# Reshaping a minibinder against Imm3

A phenylalanine sits in the middle of a helical surface on Imm3, an immunity protein from Bacteroides. Methionines and other nonpolar residues lie beside its ring, and charged residues, many of them acidic, border the patch. Our starting design, a 66-residue minibinder, meets this ring with both of its helices.

Target sequence: MYEEDYFMKLIQEFFQALDKAIHGKKSLDNPSDQENCVSDLYGSYFQADSAFFYGYDVMTILGFLRERCEEQDLPMMIEMISELFYQDALLKTDDALKNNLLEKALFFLSYLDEQSDTYSVERKDKIALIKRMLGRE

Starting design: QHHSRRGSKAEKRRQLYALFREALAALSRRRRAEEEGEEGEESEEIDEMLAQLKAEMAEVEAELSQ

Backbone model:
């Protein structure tokens, strides 16, 4: 479980690392390096490697995250992992893995949308986009 | 120094989370603009927004750590 101050710092570090991995000059010019940079973020920020997040179902992943943060921090942890799943999926050329990650991103974004009292246009737009990518619409 | 404080810390945490959500949204917009080959002007606006959000998050985090 993260200490309160450590988790707040972790959020900022994760954001900077993800931004650099996706939009860094080096990563944009070399797709293989970009994919590796993004897949390394699971181990760096979520206490399990990409093999765990790729291989286990969403309920197992959700339980794993709950055990590793305070309840008040869980929604933000889910925001983080849903974005990582989405951005990682965009880099995959293997359709099975890509769809696996998109399904996971969709699940966690939908989870947030159902738990939130606040309407988010950006989240709903992303959910719709992912559904289109999966062939639902 | 390390006391469990619900009121002030809870408000700052909510503020930090709101800023972080805005930062993620900006990141997604930037990614989409780059994939669509959009103008550099939009990318620059998003970069400025990201820098401002990062600075604001750092300020709130520093307040949480006092």
């Amino acid at each position: 479980m993260y200490e309160e101050d450590y988790f707040m710092k972790l959020i900022q570090e994760f954001f900077q690392a993800l931004d650099k991995a996706i939009h860094g000059k080096k990563s944009l010019d070399n797709p293989s390096d970009q994919e590796n940079c993004v897949s390394d973020l699971y181990g760096s920020y979520f206490q399990a490697d990409s093999a765990f997040f790729y291989g286990y179902d969403v309920m197992t992943i959700l339980g794993f995250l709950r055990e590793r943060c305070e309840e008040q921090d869980l929604p933000m942890m889910i925001e983080m992992i849903s974005e990582l799943f989405y951005q990682d999926a965009l880099l995959k050329t293997d359709d099975a893995l890509k769809n696996n990650l998109l399904e996971k991103a969709l699940f966690f974004l939908s989870y947030l949308d159902e738990q939130s009292d606040t309407y988010s246009v950006e989240r709903k737009d992303k959910i719709a986009l992912i559904k289109r990518m999966l062939g639902r619409e | 120094q390390h006391h469990s404080r619900r009121g002030s810390k809870a408000e700052k945490r909510r503020q930090l989370y709101a800023l972080f959500r805005e930062a993620l949204a900006a990141l997604s917009r930037r990614r989409r603009a780059e994939e669509e080959g959009e103008e550099g002007e939009e990318s620059e606006e998003i970069d400025e927004m990201l820098a401002q959000l990062k600075a604001e998050m750092a300020e709130v985090e520093a307040e949480l750590s006092q």

Every structure and outcome here is a computational prediction, and none comes from an experiment. The central ring is target Phe15. All changes are made in the binder, and each mutant is built from the running best and compared with it.

## Alanine in place of Ser65

Ser65, at the end of helix 2, only grazes target Asp5. The change is predicted to be harmless but brings no gain, so it is not kept. Alanine makes no lasting contact, which suggests that this position contributes little.

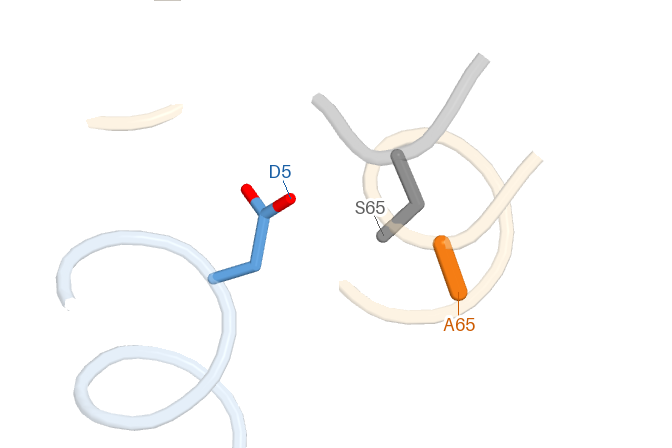
Alanine in place of Ser65 near target Asp5, with the old side chain gray, the new one orange and the target blue. Here and below, any dashes link polar atoms that lie close in one sampled model; the text goes by what most predictions agree on, which may be fewer bonds.

## Leucine in place of Arg13 and Ala23, glutamate in place of Leu24

On helix 1, Arg13 forms salt bridges with target Glu4 and Asp73, hydrogen-bonds to Gln72 and touches Met8. Ala23 and Leu24 rest on target Phe15, and Leu24 also meets Glu79 and Glu83. The mutant is a far poorer predicted binder and is dropped. It has no reliable placement on the target. Charge repulsion at position 24 and loss of the arginine's salt bridges are both plausible causes.

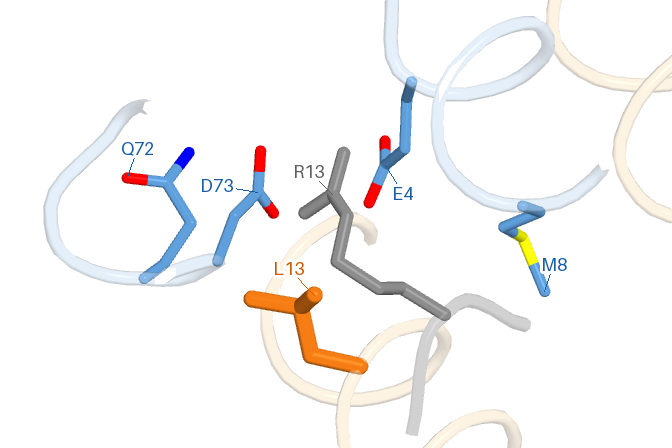
Leucine in place of Arg13, with target Glu4, Met8, Gln72 and Asp73.

## Leucine in place of Phe20, methionine in place of Leu27, glycine in place of Glu35

Phe20 sits in a pocket formed by target Ile11, Phe14, Phe15, Met76 and Met80. Farther along helix 1, Leu27 touches target Phe15, Leu18 and Asp19, while Glu35 skims Leu90. These changes are expected to hurt and are set aside. The new contacts are uncertain. Leucine may underfill the pocket, though glycine could also weaken the helix.

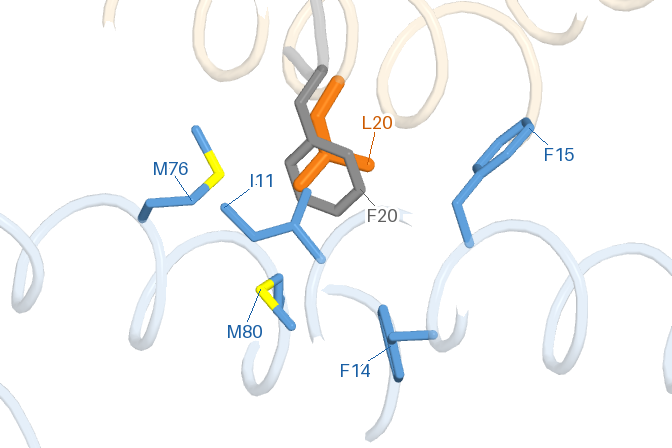
Leucine in place of Phe20, with target Ile11, Phe14, Phe15, Met76 and Met80.

## Leucine in place of Arg32

Arg32, late in helix 1, hardly reaches target Leu129. Predicted binding stays about the same, and the starting design remains the running best. Leucine finds no steady partner, so its nonpolar surface apparently goes unused.

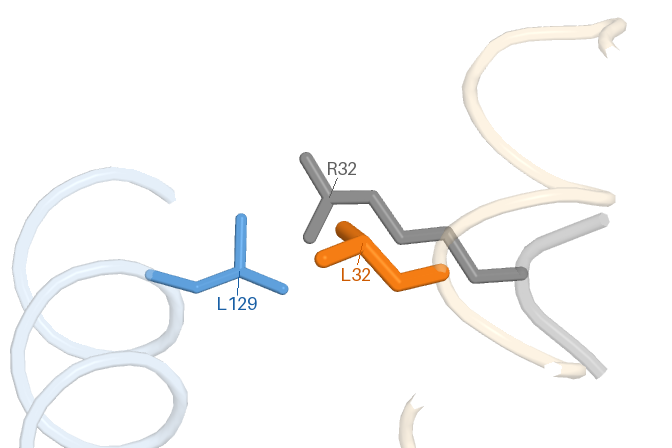
Leucine in place of Arg32, near target Leu129.

## Leucine in place of Tyr17

Tyr17, on helix 1, lies against target Met8, Ile11 and Met76 and hydrogen-bonds to Asp73. This change is predicted to be very harmful and is rejected. No dependable complex emerges. Perhaps a branched, wholly nonpolar side chain fits poorly where the hydrophobic patch meets its polar rim.

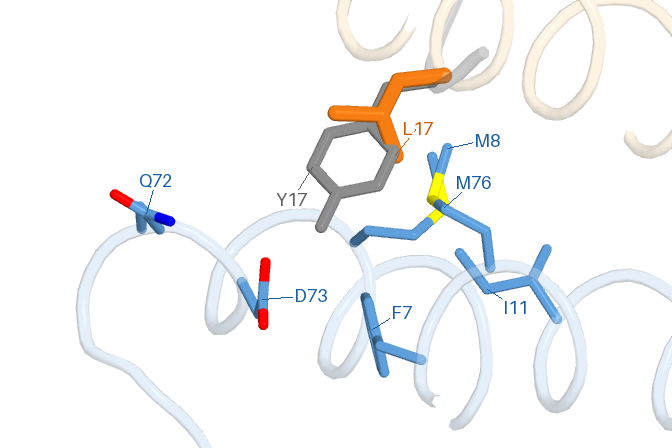
Leucine in place of Tyr17, with target Met8, Ile11, Asp73 and Met76.

## Threonine in place of Arg13, lysine in place of Leu24, glutamine in place of Leu27

Arg13 pairs with target Glu4 and Asp73, while both leucines cover target Phe15. The result is a much poorer predicted binder, which is discarded. Its position on the target is unresolved. Polar side chains probably cover the ring badly, but their effect cannot be separated from losing the arginine.

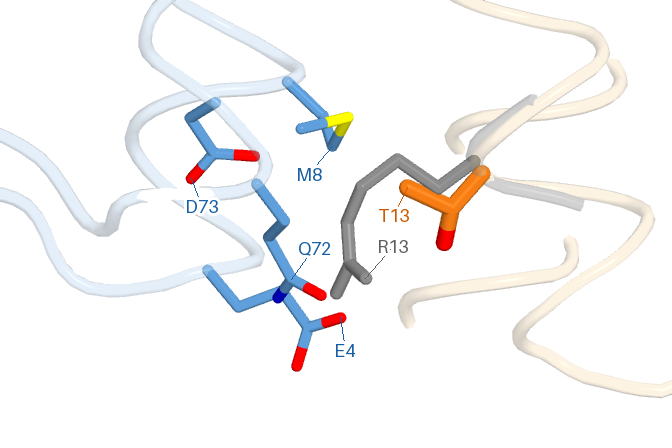
Threonine in place of Arg13, overlaid on the earlier design's pose, with target Glu4, Met8, Gln72 and Asp73.

## Glycine in place of Arg31

Arg31, on helix 1, hydrogen-bonds to target Gln87 and leans on Leu90. The change is expected to make little difference and is not adopted. Glycine only brushes target His23, and binder Ser28 loses its hydrogen bond to target Glu83. The lost interactions seem dispensable, as exposed contacts often are.

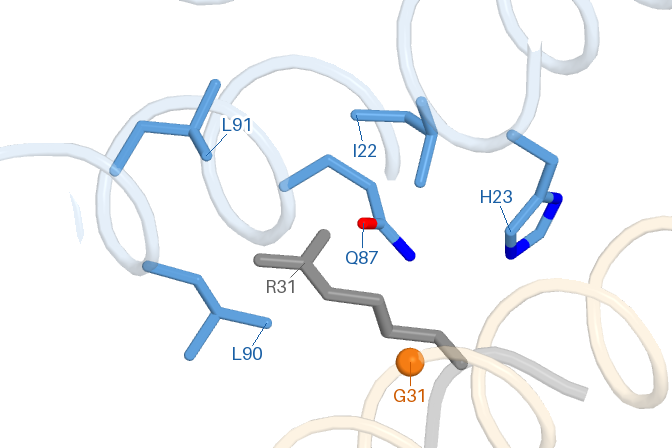
Glycine in place of Arg31, with target His23, Gln87 and Leu90.

## Glutamine in place of Tyr17

Recall that Tyr17 contacts target Met8, Ile11 and Met76 and bonds to Asp73. This mutant is a better predicted binder and becomes the running best. Glutamine keeps both methionine contacts and gives up the others, so the contacts alone do not explain the gain. Given how leucine fared, the position may prefer a side chain that packs along its length and ends in a polar group.

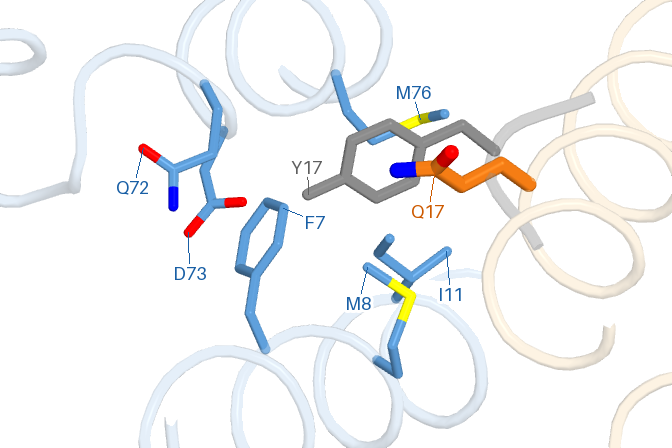
Glutamine in place of Tyr17, with target Met8, Ile11, Asp73 and Met76.

## Lysine in place of Arg21, histidine in place of Arg30, isoleucine in place of Glu61

On helix 1, Arg21 touches target Met76 and forms a salt bridge with Glu79, and Arg30 hydrogen-bonds to target His23. Glu61, on helix 2, lies against target Lys9 and Gln12. The combination is predicted to be harmful and is not kept. Most packing survives, and binder Arg31 gains a hydrogen bond to target Gln87, but the salt bridge, the His23 bond and the Lys9 contact disappear. Those losses may explain the decline: conserving a charge need not conserve a salt bridge.

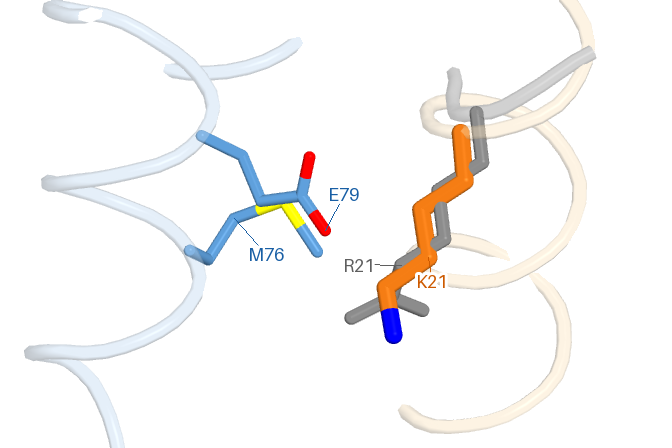
Lysine in place of Arg21, with target Met76 and Glu79.

## Aspartate in place of Ser28, tyrosine in place of Arg31, glutamine in place of Glu61

Ser28, on helix 1, hydrogen-bonds to target Lys126. Arg31 rests on target Leu90, and Glu61 on target Lys9 and Gln12. The predicted effect is neutral, so the running best stands. Aspartate forms a salt bridge with Lys126, the other replacements keep their partners, and binder Arg30 pairs with target Asp19. The cost of stripping water from these charges may offset their attraction.

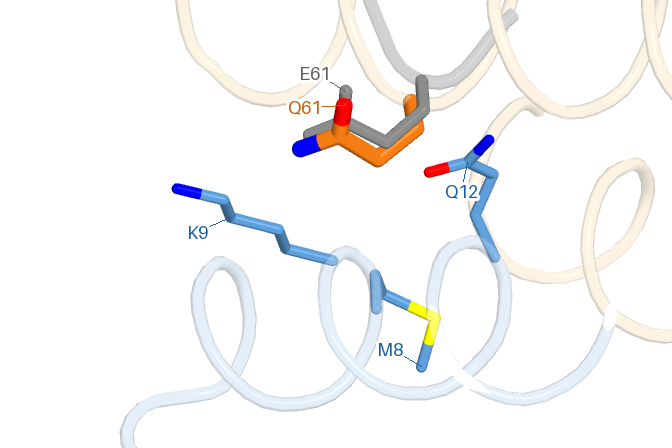
Glutamine in place of Glu61, with target Met8, Lys9 and Gln12.

## Histidine in place of Leu16, arginine in place of Gln17, glutamate in place of Arg21

Along helix 1, Leu16 and Gln17 touch target Met8, Gln17 and Arg21 touch target Met76, and Arg21 pairs with target Glu79. The changes are expected to hurt badly and are dropped. No trustworthy arrangement is found. Glutamate facing Glu79 is a likely liability, although the other changes could disturb packing around the methionines.

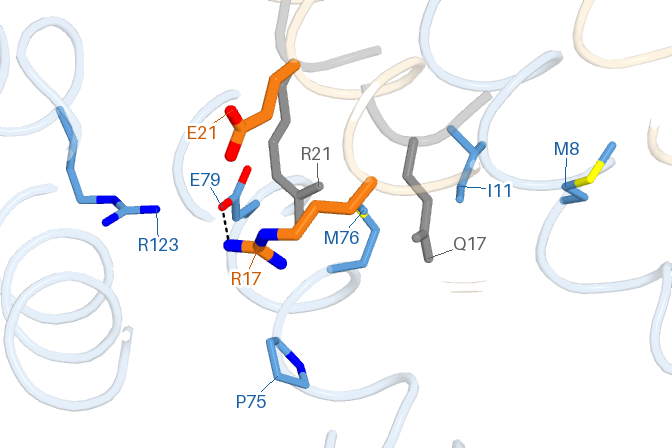
Glutamate in place of Arg21 and arginine in place of Gln17, with target Met8, Met76, Glu79 and Arg123.

## Glycine in place of Arg21

Here Arg21, the partner of target Met76 and Glu79, changes alone. The mutant is a far poorer predicted binder, so arginine stays. The complex cannot be modelled with confidence. Glycine removes the salt bridge and the side-chain packing, and it tends to loosen helices, so any of these could contribute.

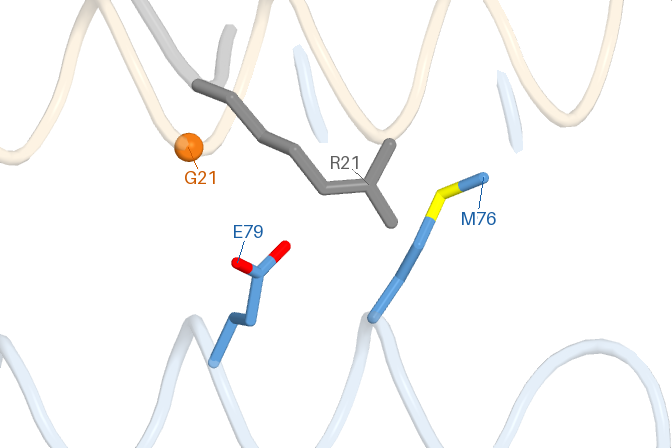
Glycine in place of Arg21, with target Met76 and Glu79.

## Valine in place of Leu16, alanine in place of Arg30, phenylalanine in place of Leu64

Leu16 and Leu64 approach target Met8 from different helices, and Arg30 bonds to target His23. This set is predicted to be very harmful and is rejected. With no reliable structure, we can only infer a cause: a shorter side chain and a bulkier one may spoil the fit around Met8, while alanine cannot supply the His23 bond.

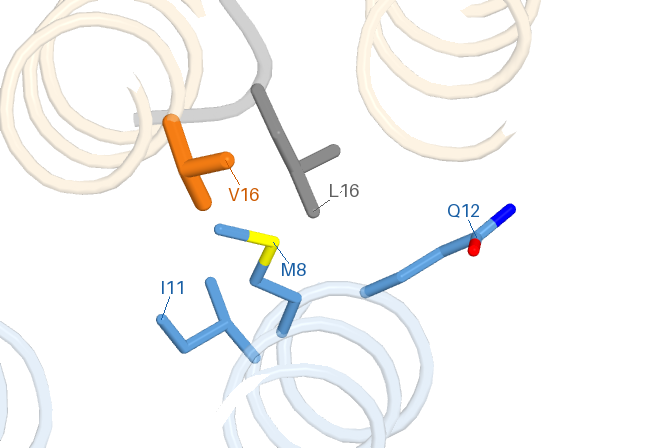
Valine in place of Leu16, with target Met8, Ile11 and Gln12.

## Leucine in place of Arg31 and Arg32, alanine in place of Leu50

Arg31 contacts target Leu90, Arg32 grazes target Leu129, and Leu50 reaches target Phe15 from helix 2. A much poorer predicted binder results, and it is not kept. Its placement is uncertain. Earlier single changes at positions 31 and 32 were tolerated, so suspicion falls on lost packing at position 50, though that change is not tested alone.

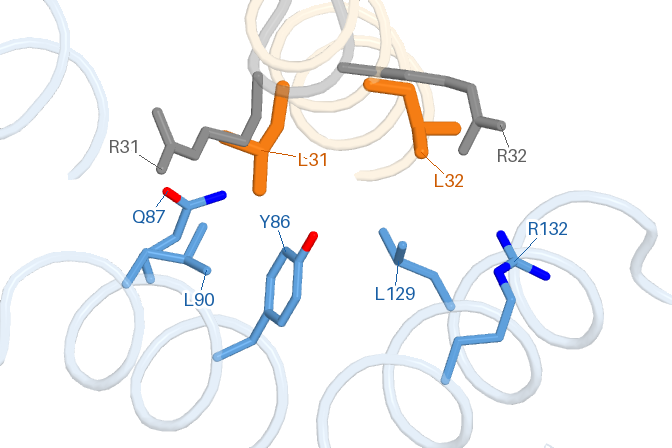
Leucine in place of Arg31 and Arg32, with target Tyr86, Gln87, Leu90 and Leu129.

## Tryptophan in place of Phe20

Phe20 occupies the nonpolar pocket beside target Phe15. Tryptophan is expected to hurt greatly, and phenylalanine is retained. No convincing pose is found. The larger ring probably crowds a pocket that phenylalanine already fills.

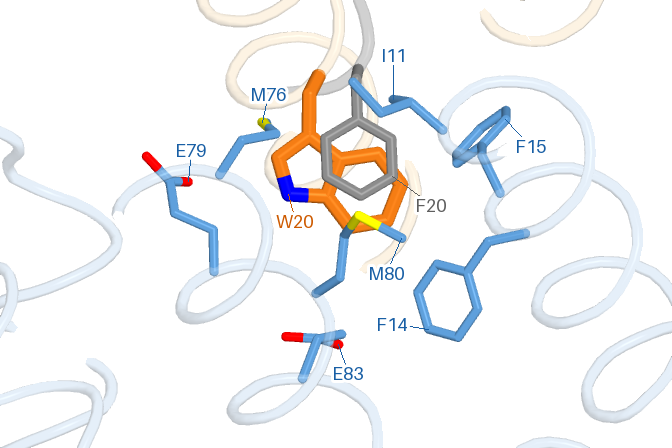
Tryptophan in place of Phe20, with target Ile11, Phe14, Phe15, Met76 and Met80.

## Threonine in place of Ser28

Ser28 makes a hydrogen bond to target Lys126. The change is predicted to be helpful and joins Gln17 in the running best. Threonine preserves the bond and also packs against the lysine, so its extra methyl group is the likely source of the gain.

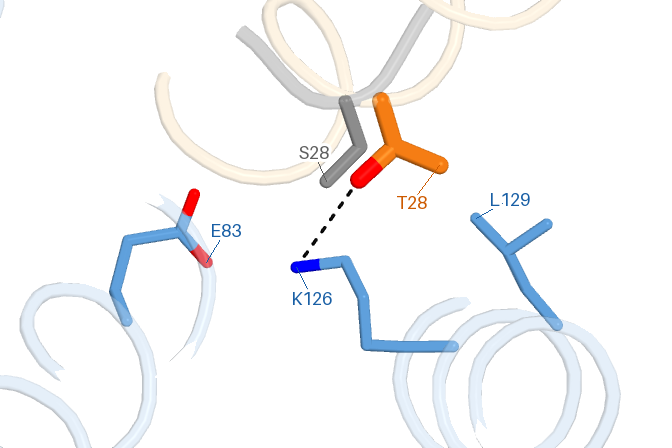
Threonine in place of Ser28, with target Glu83, Lys126 and Leu129.

## Arginine in place of Lys9, serine in place of Arg31, glutamine in place of Arg32

Binder Lys9, early in helix 1, forms a salt bridge with target Asp5. Arg31 rests on target Leu90, and Arg32 now skims target Asp125. This mutant is a better predicted binder and takes over as the running best. Arg9 keeps the bridge, Ser31 hydrogen-bonds to target Gln87, and Gln32 lies against target Leu129. Binder Leu27 and Thr28 gain contacts with target Gln87 and Tyr86 respectively, and binder Glu34 bonds to target His23. The far end of helix 1 may sit more snugly, but no single change can take the credit.

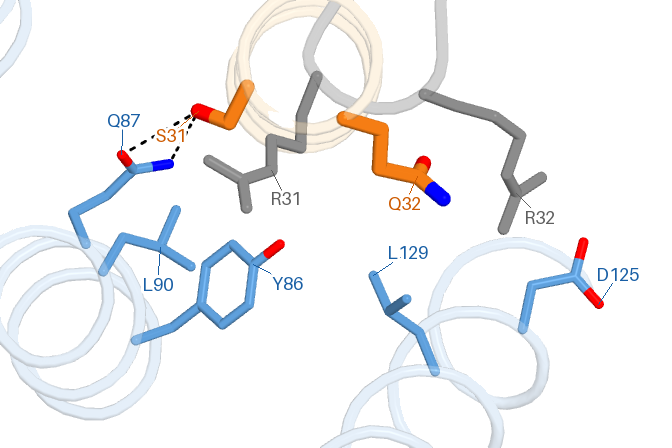
Serine in place of Arg31 and glutamine in place of Arg32, with target Tyr86, Gln87, Leu90, Asp125 and Leu129.

## Glutamine in place of Phe20, aspartate in place of Glu34, arginine in place of Lys54

Phe20 fills its pocket, Glu34 bonds to target His23, and Lys54, on helix 2, touches target Phe15 and pairs with Asp19. The changes are predicted to be very harmful and are discarded. Gln20 bonds to the backbone of target Met8 but keeps only Ile11 among its pocket contacts. Asp34 scarcely reaches His23, and Arg54 holds the salt bridge but leaves Phe15. Binder Leu24 also loses Phe15. Weaker nonpolar packing probably outweighs the contacts gained elsewhere.

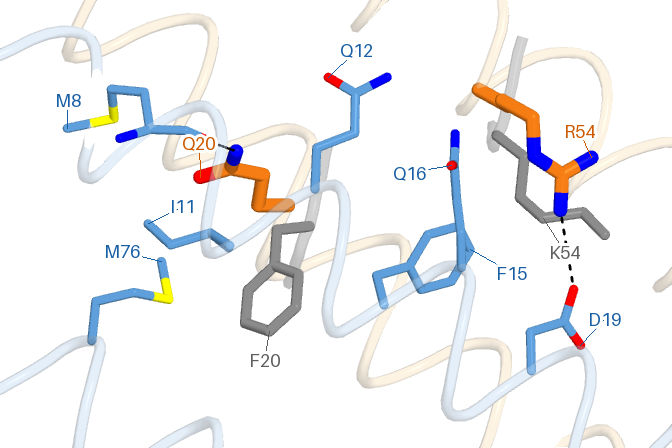
Glutamine in place of Phe20 and arginine in place of Lys54, with target Met8, Ile11, Phe15, Asp19 and Met76.

## What Imm3 wants from a binder

The overall best design carries Arg9, Gln17, Thr28, Ser31 and Gln32. It is a far better predicted binder than the start, and its interface is modelled with confidence.

Final design: QHHSRRGSRAEKRRQLQALFREALAALTRRSQAEEEGEEGEESEEIDEMLAQLKAEMAEVEAELSQ

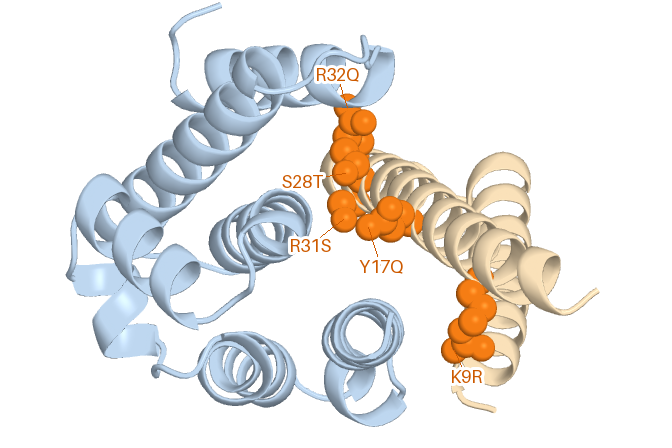
The final complex, with the target pale blue, the binder pale orange and side chains that differ from the start as orange spheres.

The predictions favor a closely fitted nonpolar center: phenylalanine at binder position 20, leucines at 24, 27 and 50 around target Phe15, and leucines at 16 and 64 against target Met8. The evidence for these leucines comes only from contacts and combined changes.

Around that center, they favor positive side chains facing the target's acids, most clearly Arg21 opposite Glu79. Binder Arg9 and Arg13 likewise pair with target Asp5, and Lys54 with target Asp19. Neutral polar residues suit the edges: glutamine at 17, threonine at 28 and, as part of a group, serine at 31 and glutamine at 32.

The predictions argue against tryptophan at 20, leucine at 17 and glycine at 21. Less directly, they discourage shrinking the pocket residue, placing acids opposite target Glu79 and Glu83, and removing the nonpolar cover from target Phe15.